This site on a DUF695 domain-containing protein from Flavobacteriaceae asks a binder to handle two kinds of chemistry at once. Its strands and a nearby helix expose aromatic and aliphatic side chains, but among them lie carboxylates and other polar groups that need partners once water is displaced. The binder is a 116-residue nanobody that meets this surface with all three CDR loops.

Target sequence: MEWLTTQTEYEGLPLYLRIPNYKNIWEYKSRYPELISITHEFESTKDNGLPTSGYNKSLMDFDFDVVNIFQGENSGIIFLVETYGGERNYWFYGEDSKAISKLFNELKSKYPDKKIKLDCQNNSDWSFIKDYPVQLYKNQ

Starting nanobody: QLQLVESGGGLVQAGGSMRLSCAASGSIIFKYTGWHRQAPGKQRELVAAIVYGIPIYDDSVKGRFTISRDNTKNTVYLQMNSLKVEDTAVYYCARKLSVLSTKVYWGQGTQVTVSS

Predicted structure:
Amino acid sequence: MEWLTTQTEYEGLPLYLRIPNYKNIWEYKSRYPELISITHEFESTKDNGLPTSGYNKSLMDFDFDVVNIFQGENSGIIFLVETYGGERNYWFYGEDSKAISKLFNELKSKYPDKKIKLDCQNNSDWSFIKDYPVQLYKNQ
Amino acid sequence: QLQLVESGGGLVQAGGSMRLSCAASGSIIFKYTGWHRQAPGKQRELVAAIVYGIPIYDDSVKGRFTISRDNTKNTVYLQMNSLKVEDTAVYYCARKLSVLSTKVYWGQGTQVTVSS
Repeated sequence: MEWLTTQTEYEGLPLYLRIPNYKNIWEYKSRYPELISITHEFESTKDNGLPTSGYNKSLMDFDFDVVNIFQGENSGIIFLVETYGGERNYWFYGEDSKAISKLFNELKSKYPDKKIKLDCQNNSDWSFIKDYPVQLYKNQ
Repeated sequence: QLQLVESGGGLVQAGGSMRLSCAASGSIIFKYTGWHRQAPGKQRELVAAIVYGIPIYDDSVKGRFTISRDNTKNTVYLQMNSLKVEDTAVYYCARKLSVLSTKVYWGQGTQVTVSS
């Protein structure tokens, strides 16, 4: 899967986005009504809120595992990764909060020293992804 | 449905202090939470926000105002010290799911009046 990466600013600080390039992400809408956020708080942060270079390199395996948390489960998809203000936030749509809670606990067990948090809320109309800047994904 | 309820506004003398609170009903987590204000005849402007993991302040309030949050209470606070007459405005709580989201959830506003 190809990823679009882009950089912009908010209030004079850098904001990095990674966006997976689905051919038609909207085919998943009826299956995945749950909006999911996994937040990773950095341990080593520059003054501008980005992770320090060495620390960011150390996150490669962890980032891969978070991005692919649903791999082999067919229970959700990742659609956005944001890096800003001392945090990296991973956004997914999934089938329900129980499935992701199990996978999240496995992630916590593998990386007990990472400061991570799971949040879920229903968003069956996919309003969050629709209201995000249109360059993420075109509407049907 | 999400509701934002501000409290803590009122009348205070210049040089005084005041603390605003904004509680959200519901379990929605936002990556942007903060305060905007609107003085008579002016546009609504940012005062302070917590954006992901960092606080951001307008230059006019740096060193005088402190934003903080309590995630267990789903509440954000604005501690306002060394208040000036120029701080007189309606203060609005604002939340967004992501920093780039176009939808802003607004509170109804609370009046802060600083008298000389």

Every structure and outcome here comes from computation, and none from experiment. Numbering runs sequentially along each chain and follows no antibody scheme. Each trial mutates the incumbent, the best binder so far.

Trial 1 examines histidine in place of both Ile29 in CDR1 and Tyr52 in CDR2. Ile29 rests against target Asp119, while Tyr52 hydrogen-bonds to target Glu82 and lies against Tyr84 and Glu87. Predicted binding is greatly diminished, and no reliable complex emerges. Histidine may be too short to replace the tyrosine's bond, though either mutation could be responsible.

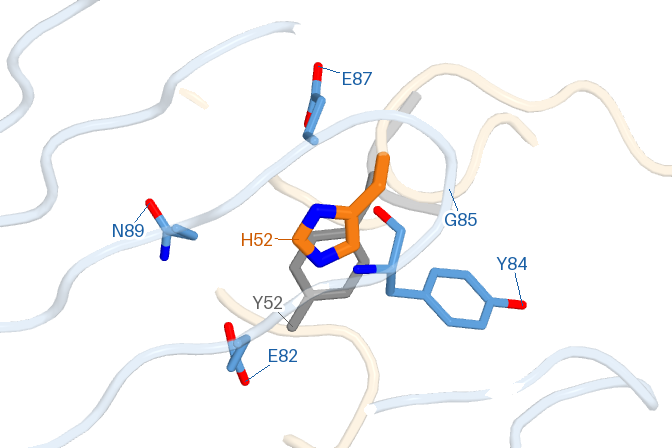
Histidine in place of Tyr52 near target Glu82, Tyr84 and Glu87, with the old side chain gray, the new one orange and target residues blue. The close-ups each come from a single predicted structure, whose polar contacts are dashed; only those that persist from model to model count as bonds in the text.

Trial 2 puts tyrosine in place of both Ile29 and Lys31, and leucine in place of Val99 in CDR3. On the target, Ile29 touches Asp119, Lys31 bonds to Thr39 and meets Asn89, and Val99 sits against Tyr10 and Leu15. This variant is predicted to be a far weaker binder than the incumbent. Its placement is uncertain, perhaps because three larger side chains crowd the interface.

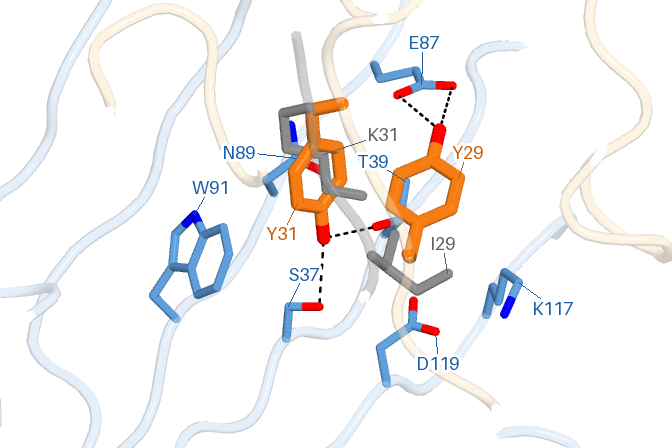
Tyrosine in place of Lys31 and Ile29, near target Thr39, Asn89 and Asp119.

Trial 3 puts glycine in place of Ile29, beside target Asp119, and alanine in place of Ile54, a CDR2 residue against target Tyr84 and Gly85. Were the binder to take on both, the expected result would be improved binding, so this becomes the incumbent. Both small residues only graze the target, while binder Leu97 gains contact with target Gln121. Removing bulk may let the loops settle more comfortably.

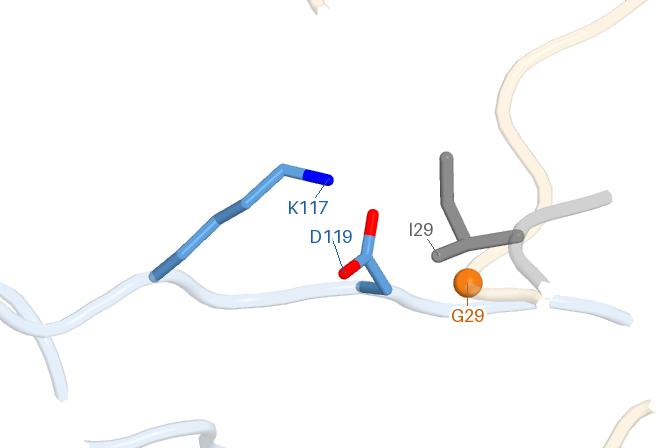
Glycine in place of Ile29, near target Lys117 and Asp119.

Trial 4 puts leucine in place of both Ser27 and Lys31 in CDR1. Ser27 skims target Asp119 and Cys120; Lys31 bonds to target Thr39 and lies along Asn89 and Trp91. With the leucines in place, modelled binding is far weaker than for the incumbent. Leu27 finds no lasting partner, and Leu31 keeps the packing but loses the hydrogen bond, which suggests that the lysine's amino group matters.

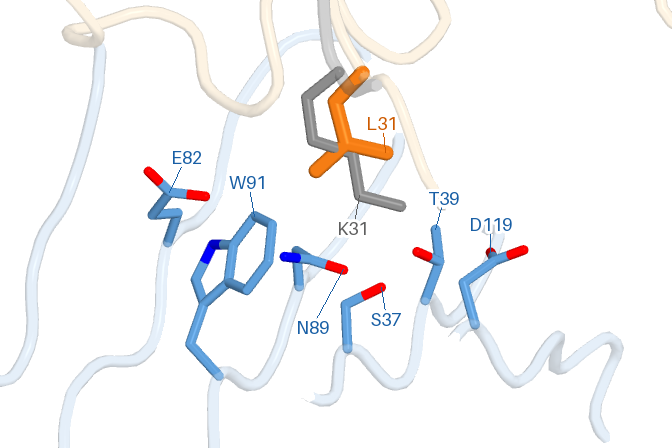
Leucine in place of Lys31, near target Thr39, Asn89 and Trp91.

Trial 5 puts lysine in place of Tyr52, phenylalanine in place of Ile56 and arginine in place of Thr102. On the target, Tyr52 bonds to Glu82, Ile56 touches Glu11 and Thr102 bonds to Asp131. As for binding, the prediction is a much looser hold, with no dependable pose. Positive charge near carboxylates apparently does not suffice to replace well-placed hydrogen bonds.

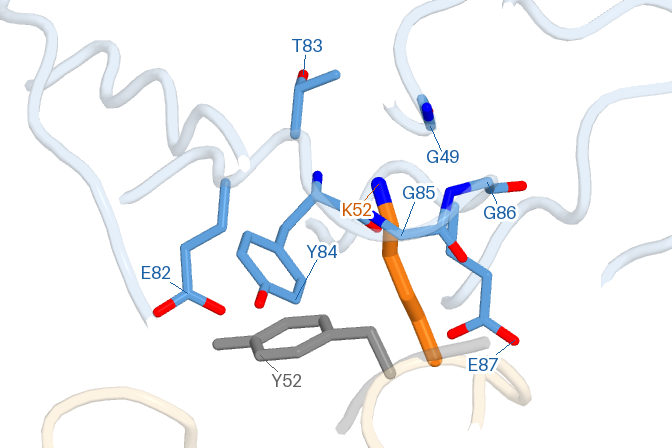
Lysine in place of Tyr52, laid onto the earlier design's pose near target Glu82, Tyr84 and Glu87.

Trial 6 puts histidine in place of Leu97, which contacts target Gln121 and Phe128, and tyrosine in place of Val99, which contacts target Tyr10 and Leu15. With these CDR3 mutations applied, binding is expected to fall sharply. No clear binding mode is found; polar rings may fit poorly where aliphatic side chains sat.

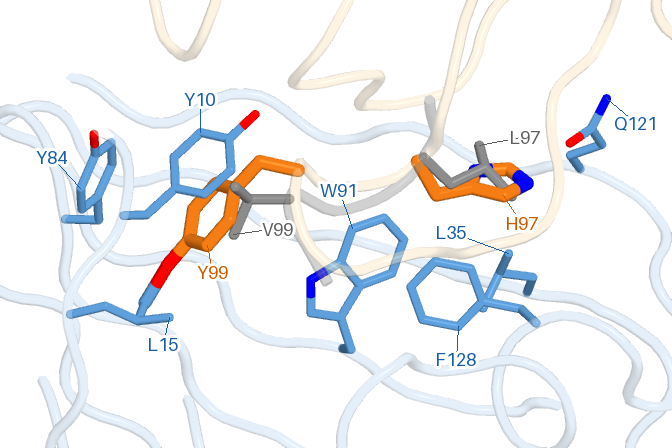
Histidine in place of Leu97 and tyrosine in place of Val99, near target Tyr10, Leu15 and Phe128.

Trial 7 examines serine in place of Gly53, tyrosine in place of Ile56 and valine in place of Ser101. Gly53 shares a backbone hydrogen bond with target Gly85, Ile56 touches target Glu11, and Ser101 brushes target Phe128 and Asp131. Predicted binding is enhanced, and all three carry forward. Ser53 keeps the backbone bond and adds bonds to target Glu87. Tyr56 bonds to target Tyr84 and the Tyr10 backbone, while Val101 nestles against target Phe128 and Tyr132. Binder Tyr52 also gains a bond to target Asn89. New polar pairing and better cover for the aromatic rings may both contribute.

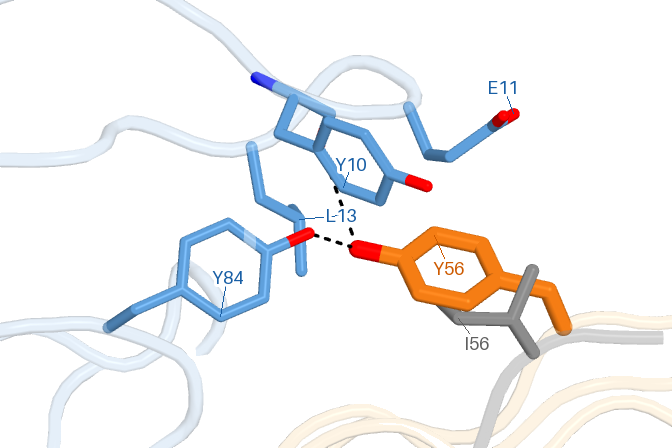
Tyrosine in place of Ile56, near target Tyr10, Glu11 and Tyr84.

Trial 8 puts leucine in place of Tyr32, glycine in place of Tyr56 and tyrosine in place of Ser98. On the target, Tyr32 leans on Tyr10, Tyr56 engages Tyr10, Glu11 and Tyr84, and Ser98 bonds to Glu82 beside Phe128. The variant is computed to be a far weaker binder than the incumbent and cannot be placed reliably. Lost contacts around target Tyr10 and crowding at binder position 98 are both plausible causes.

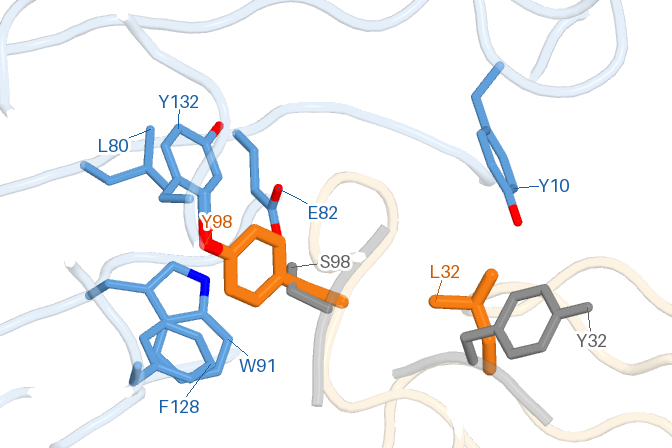
Tyrosine in place of Ser98 and leucine in place of Tyr32, near target Tyr10, Glu82 and Phe128.

Trial 9 puts arginine in place of both Ser53, which bonds to target Gly85 and Glu87, and Val99, which touches target Tyr10 and Leu15. Were the binder to adopt these, the predicted result would be a large loss of binding. The nanobody shifts: Arg53 reaches the backbone of target Asp47, Arg99 lies against target Tyr10 and Tyr84, and binder Tyr52 loses its bond to target Glu82. The long side chains probably cannot fit the original arrangement.

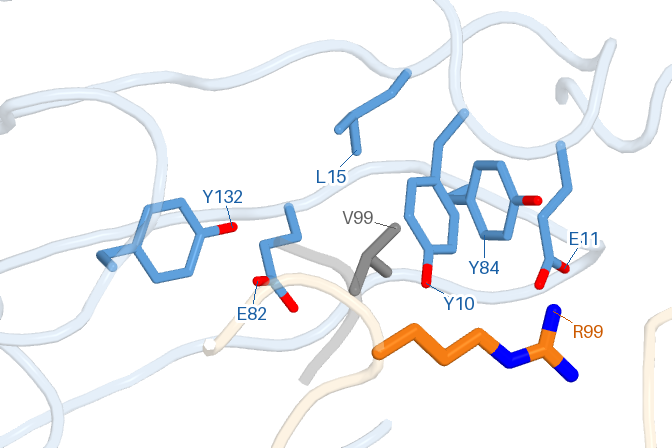
Arginine in place of Val99, near target Tyr10, Leu15 and Tyr84.

Trial 10 puts asparagine in place of both Tyr52, which bonds to target Glu82 and Asn89, and Val99, which meets target Tyr10 and Leu15. With both in place, computed binding is far weaker than for the incumbent. The pose is unresolved, but small amides likely supply neither the tyrosine's reach nor the valine's nonpolar surface.

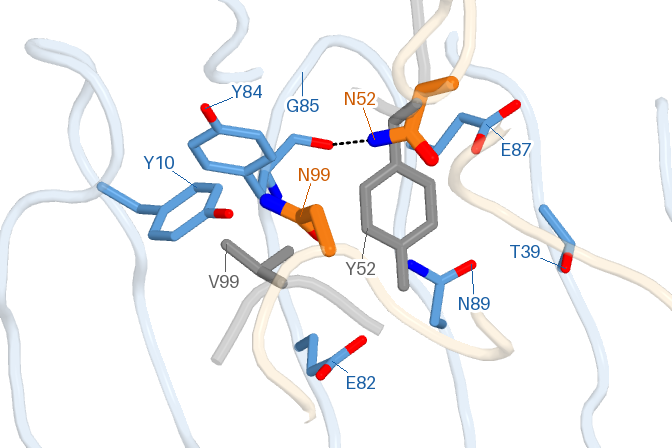
Asparagine in place of Tyr52 and Val99, near target Tyr10, Glu82 and Asn89.

Trial 11 puts lysine in place of Val99, next to target Tyr10 and Leu15, and tyrosine in place of Leu100, which covers target Leu15, Tyr132 and Pro133. This pair is predicted to bind much more loosely. Lys99 forms a salt bridge with target Glu11 but leaves Leu15, and Tyr100 keeps the leucine's partners. Binder Tyr32, Tyr52 and Ser53 give up contacts, so the cost may be a disturbed fit that the salt bridge cannot repay.

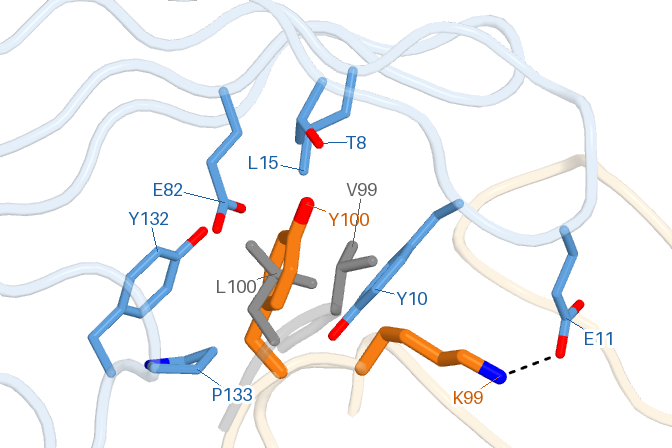
Tyrosine in place of Leu100 and lysine in place of Val99, near target Glu11, Leu15 and Tyr132.

Trial 12 puts leucine in place of Val51, lysine in place of Val99 and tyrosine in place of Thr102. On the target, Val51 touches Tyr10 and Tyr84, Val99 touches Tyr10 and Leu15, and Thr102 bonds to Asp131. With these applied, binding is expected to be greatly reduced. No trustworthy pose results, possibly because two longer side chains crowd target Tyr10.

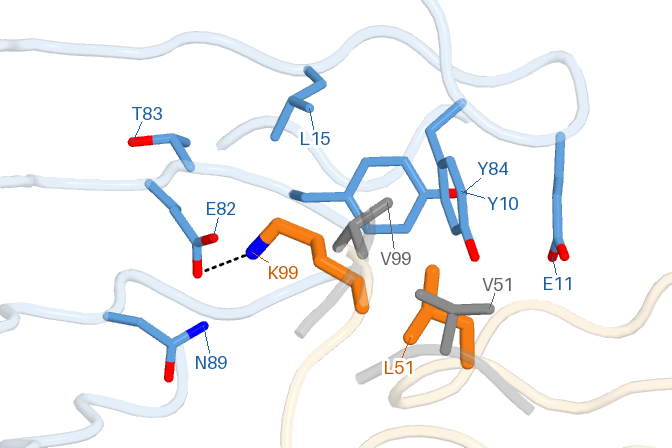
Lysine in place of Val99 and leucine in place of Val51, near target Tyr10, Leu15 and Tyr84.

Trial 13 examines isoleucine in place of Tyr52, asparagine in place of Val99 and tyrosine in place of Leu100. Tyr52 bonds to target Glu82 and Asn89, and the CDR3 pair covers the patch around target Leu15. Predicted binding is severely diminished, and the complex is ill defined. Isoleucine's inability to make the tyrosine's hydrogen bonds may be part of the reason.

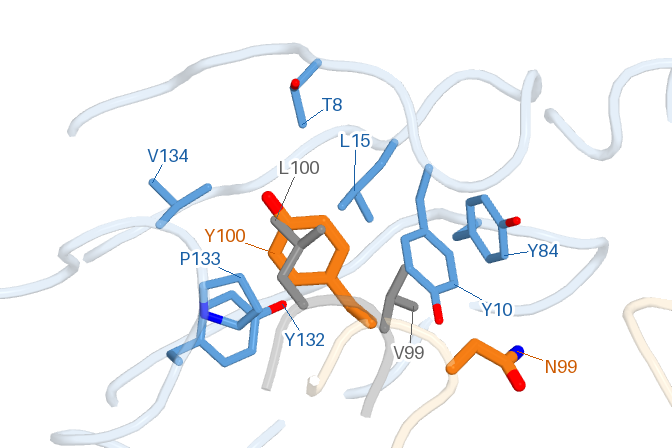
Tyrosine in place of Leu100 and asparagine in place of Val99, near target Tyr10, Leu15 and Pro133.

Trial 14 puts asparagine in place of Tyr56, which engages target Tyr10, Glu11 and Tyr84, and proline in place of Val99, which touches target Tyr10 and Leu15. The variant is predicted to be a stronger binder than the incumbent and replaces it. Asn56 hydrogen-bonds to target Glu11, and Pro99 stays against target Tyr10. These sparser contacts do not explain the gain, though proline may stiffen CDR3 in a useful shape.

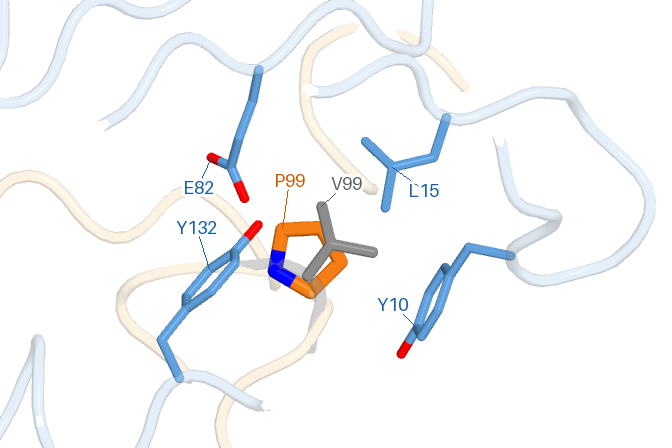
Proline in place of Val99, near target Tyr10 and Leu15.

Trial 15 puts glycine in place of Val51, against target Tyr10 and Tyr84, and alanine in place of Pro99, also against Tyr10. Were the binder to take these on, modelled binding would drop steeply. Gly51 holds no stable contact, and although Ala99 meets both tyrosines, the pose moves and binder Tyr52 loses its bonds to target Glu82 and Asn89. The valine and proline may together keep the loops aligned.

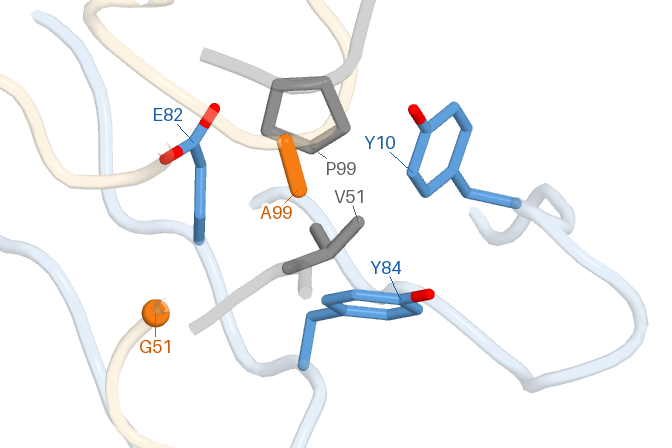
Alanine in place of Pro99 and glycine in place of Val51, near target Tyr10 and Tyr84.

Trial 16 restores glycine in place of Ser53, which bonds to target Gly85 and Glu87, and valine in place of Pro99, which rests on target Tyr10. With both in place, predicted binding is far weaker than for the incumbent. The Gly85 and Tyr10 contacts survive, but position 53 loses its bonds to Glu87, and binder Lys31 loses a salt bridge to target Asp119. This supports the serine and proline as a pair without separating their effects.

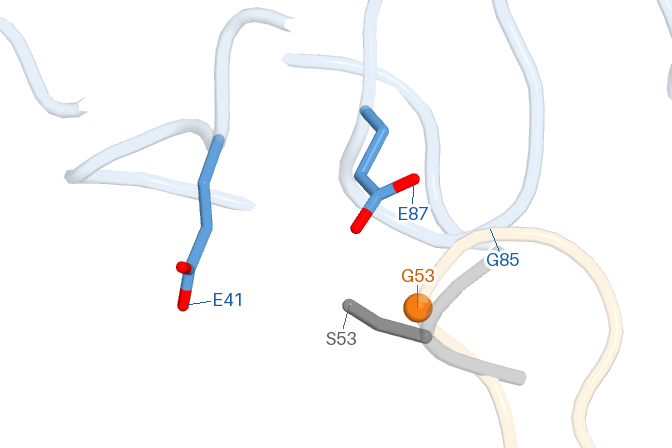
Glycine in place of Ser53, near target Gly85 and Glu87.

Trial 17 puts serine in place of Tyr52, the partner of target Glu82 and Asn89, and isoleucine in place of Pro99, on target Tyr10. For this combination, the computed hold is much looser. Ser52 bonds to the backbone of target Tyr84 but makes neither of the tyrosine's bonds. Ile99 spreads over target Tyr10, Leu15 and Tyr84, which apparently fails to compensate.

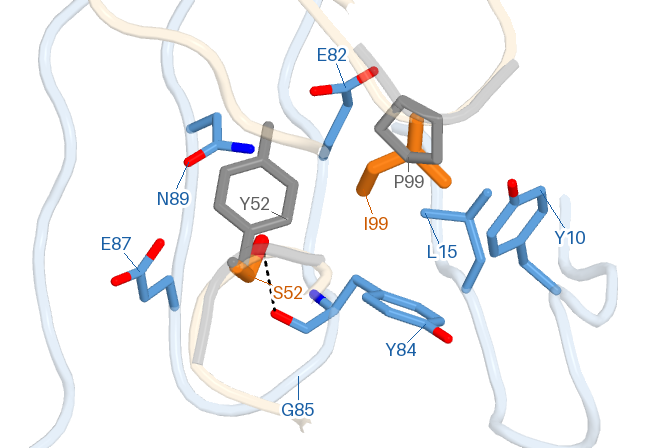
Serine in place of Tyr52 and isoleucine in place of Pro99, near target Tyr10, Glu82 and Tyr84.

Trial 18 puts arginine in place of Tyr52, lysine in place of Ser53 and methionine in place of Ser98. On the target, Tyr52 bonds to Glu82 and Asn89, Ser53 to Gly85 and Glu87, and Ser98 to Glu82. With these applied, binding is expected to be heavily reduced, and no convincing pose appears. Long, flexible side chains probably cannot reproduce the geometry of the three hydroxyls.

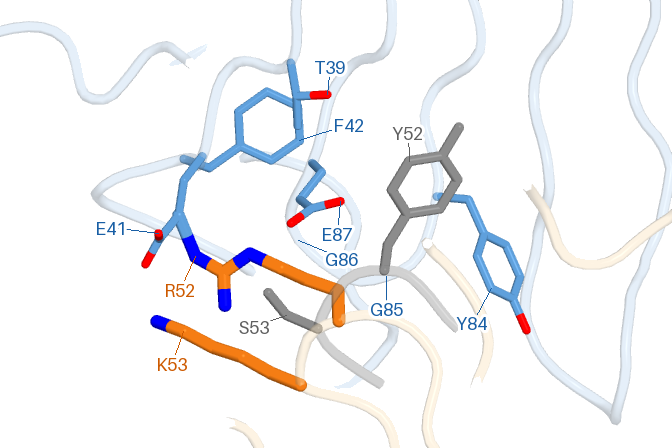
Arginine in place of Tyr52 and lysine in place of Ser53, near target Glu41, Tyr84 and Glu87.

The best design is that of trial 14, predicted to bind far better than the start. It carries Gly29, Ser53, Ala54, Asn56, Pro99 and Val101.

Final nanobody: QLQLVESGGGLVQAGGSMRLSCAASGSIGFKYTGWHRQAPGKQRELVAAIVYSAPNYDDSVKGRFTISRDNTKNTVYLQMNSLKVEDTAVYYCARKLSPLVTKVYWGQGTQVTVSS

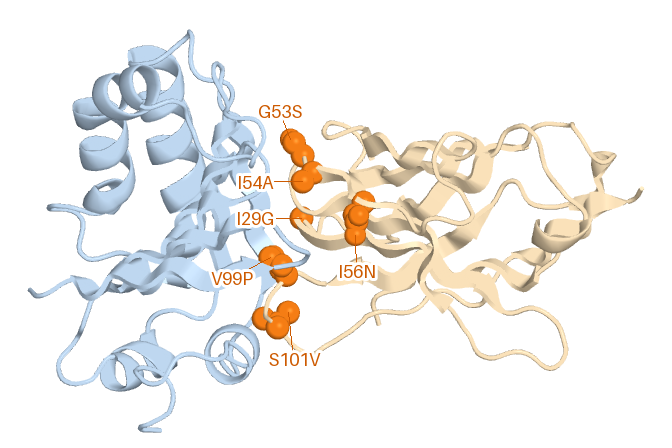
The whole final complex, with the target pale blue, the binder pale orange and side chains that differ from the start as orange spheres.

The predictions favor neutral hydrogen-bond donors at the target's central carboxylates, although every trial combines mutations, so each positional preference is an inference. Binder Tyr52 and Ser98 serve target Glu82, and binder Ser53 serves Glu87 while pairing with the Gly85 backbone. Further out, binder Asn56 meets target Glu11 and binder Thr102 meets target Asp131. Charge has a place at binder Lys31, which engages target Thr39 and Asp119, and at framework Arg69, which pairs with target Glu87.

For the aromatic patches, the predictions favor mostly aliphatic cover: binder Val51 and Pro99, alongside Tyr32, on target Tyr10, and binder Leu97, Leu100 and Val101 across target Leu15, Phe128 and Tyr132. Small residues appear to suit binder positions 29 and 54, while position 56 accepts varied chemistry. The predictions argue against replacing binder Tyr52 or Lys31, resizing Val51, adding bulk at 29 or 98, or placing long charged side chains at 53 or 99 merely because an acidic partner is near.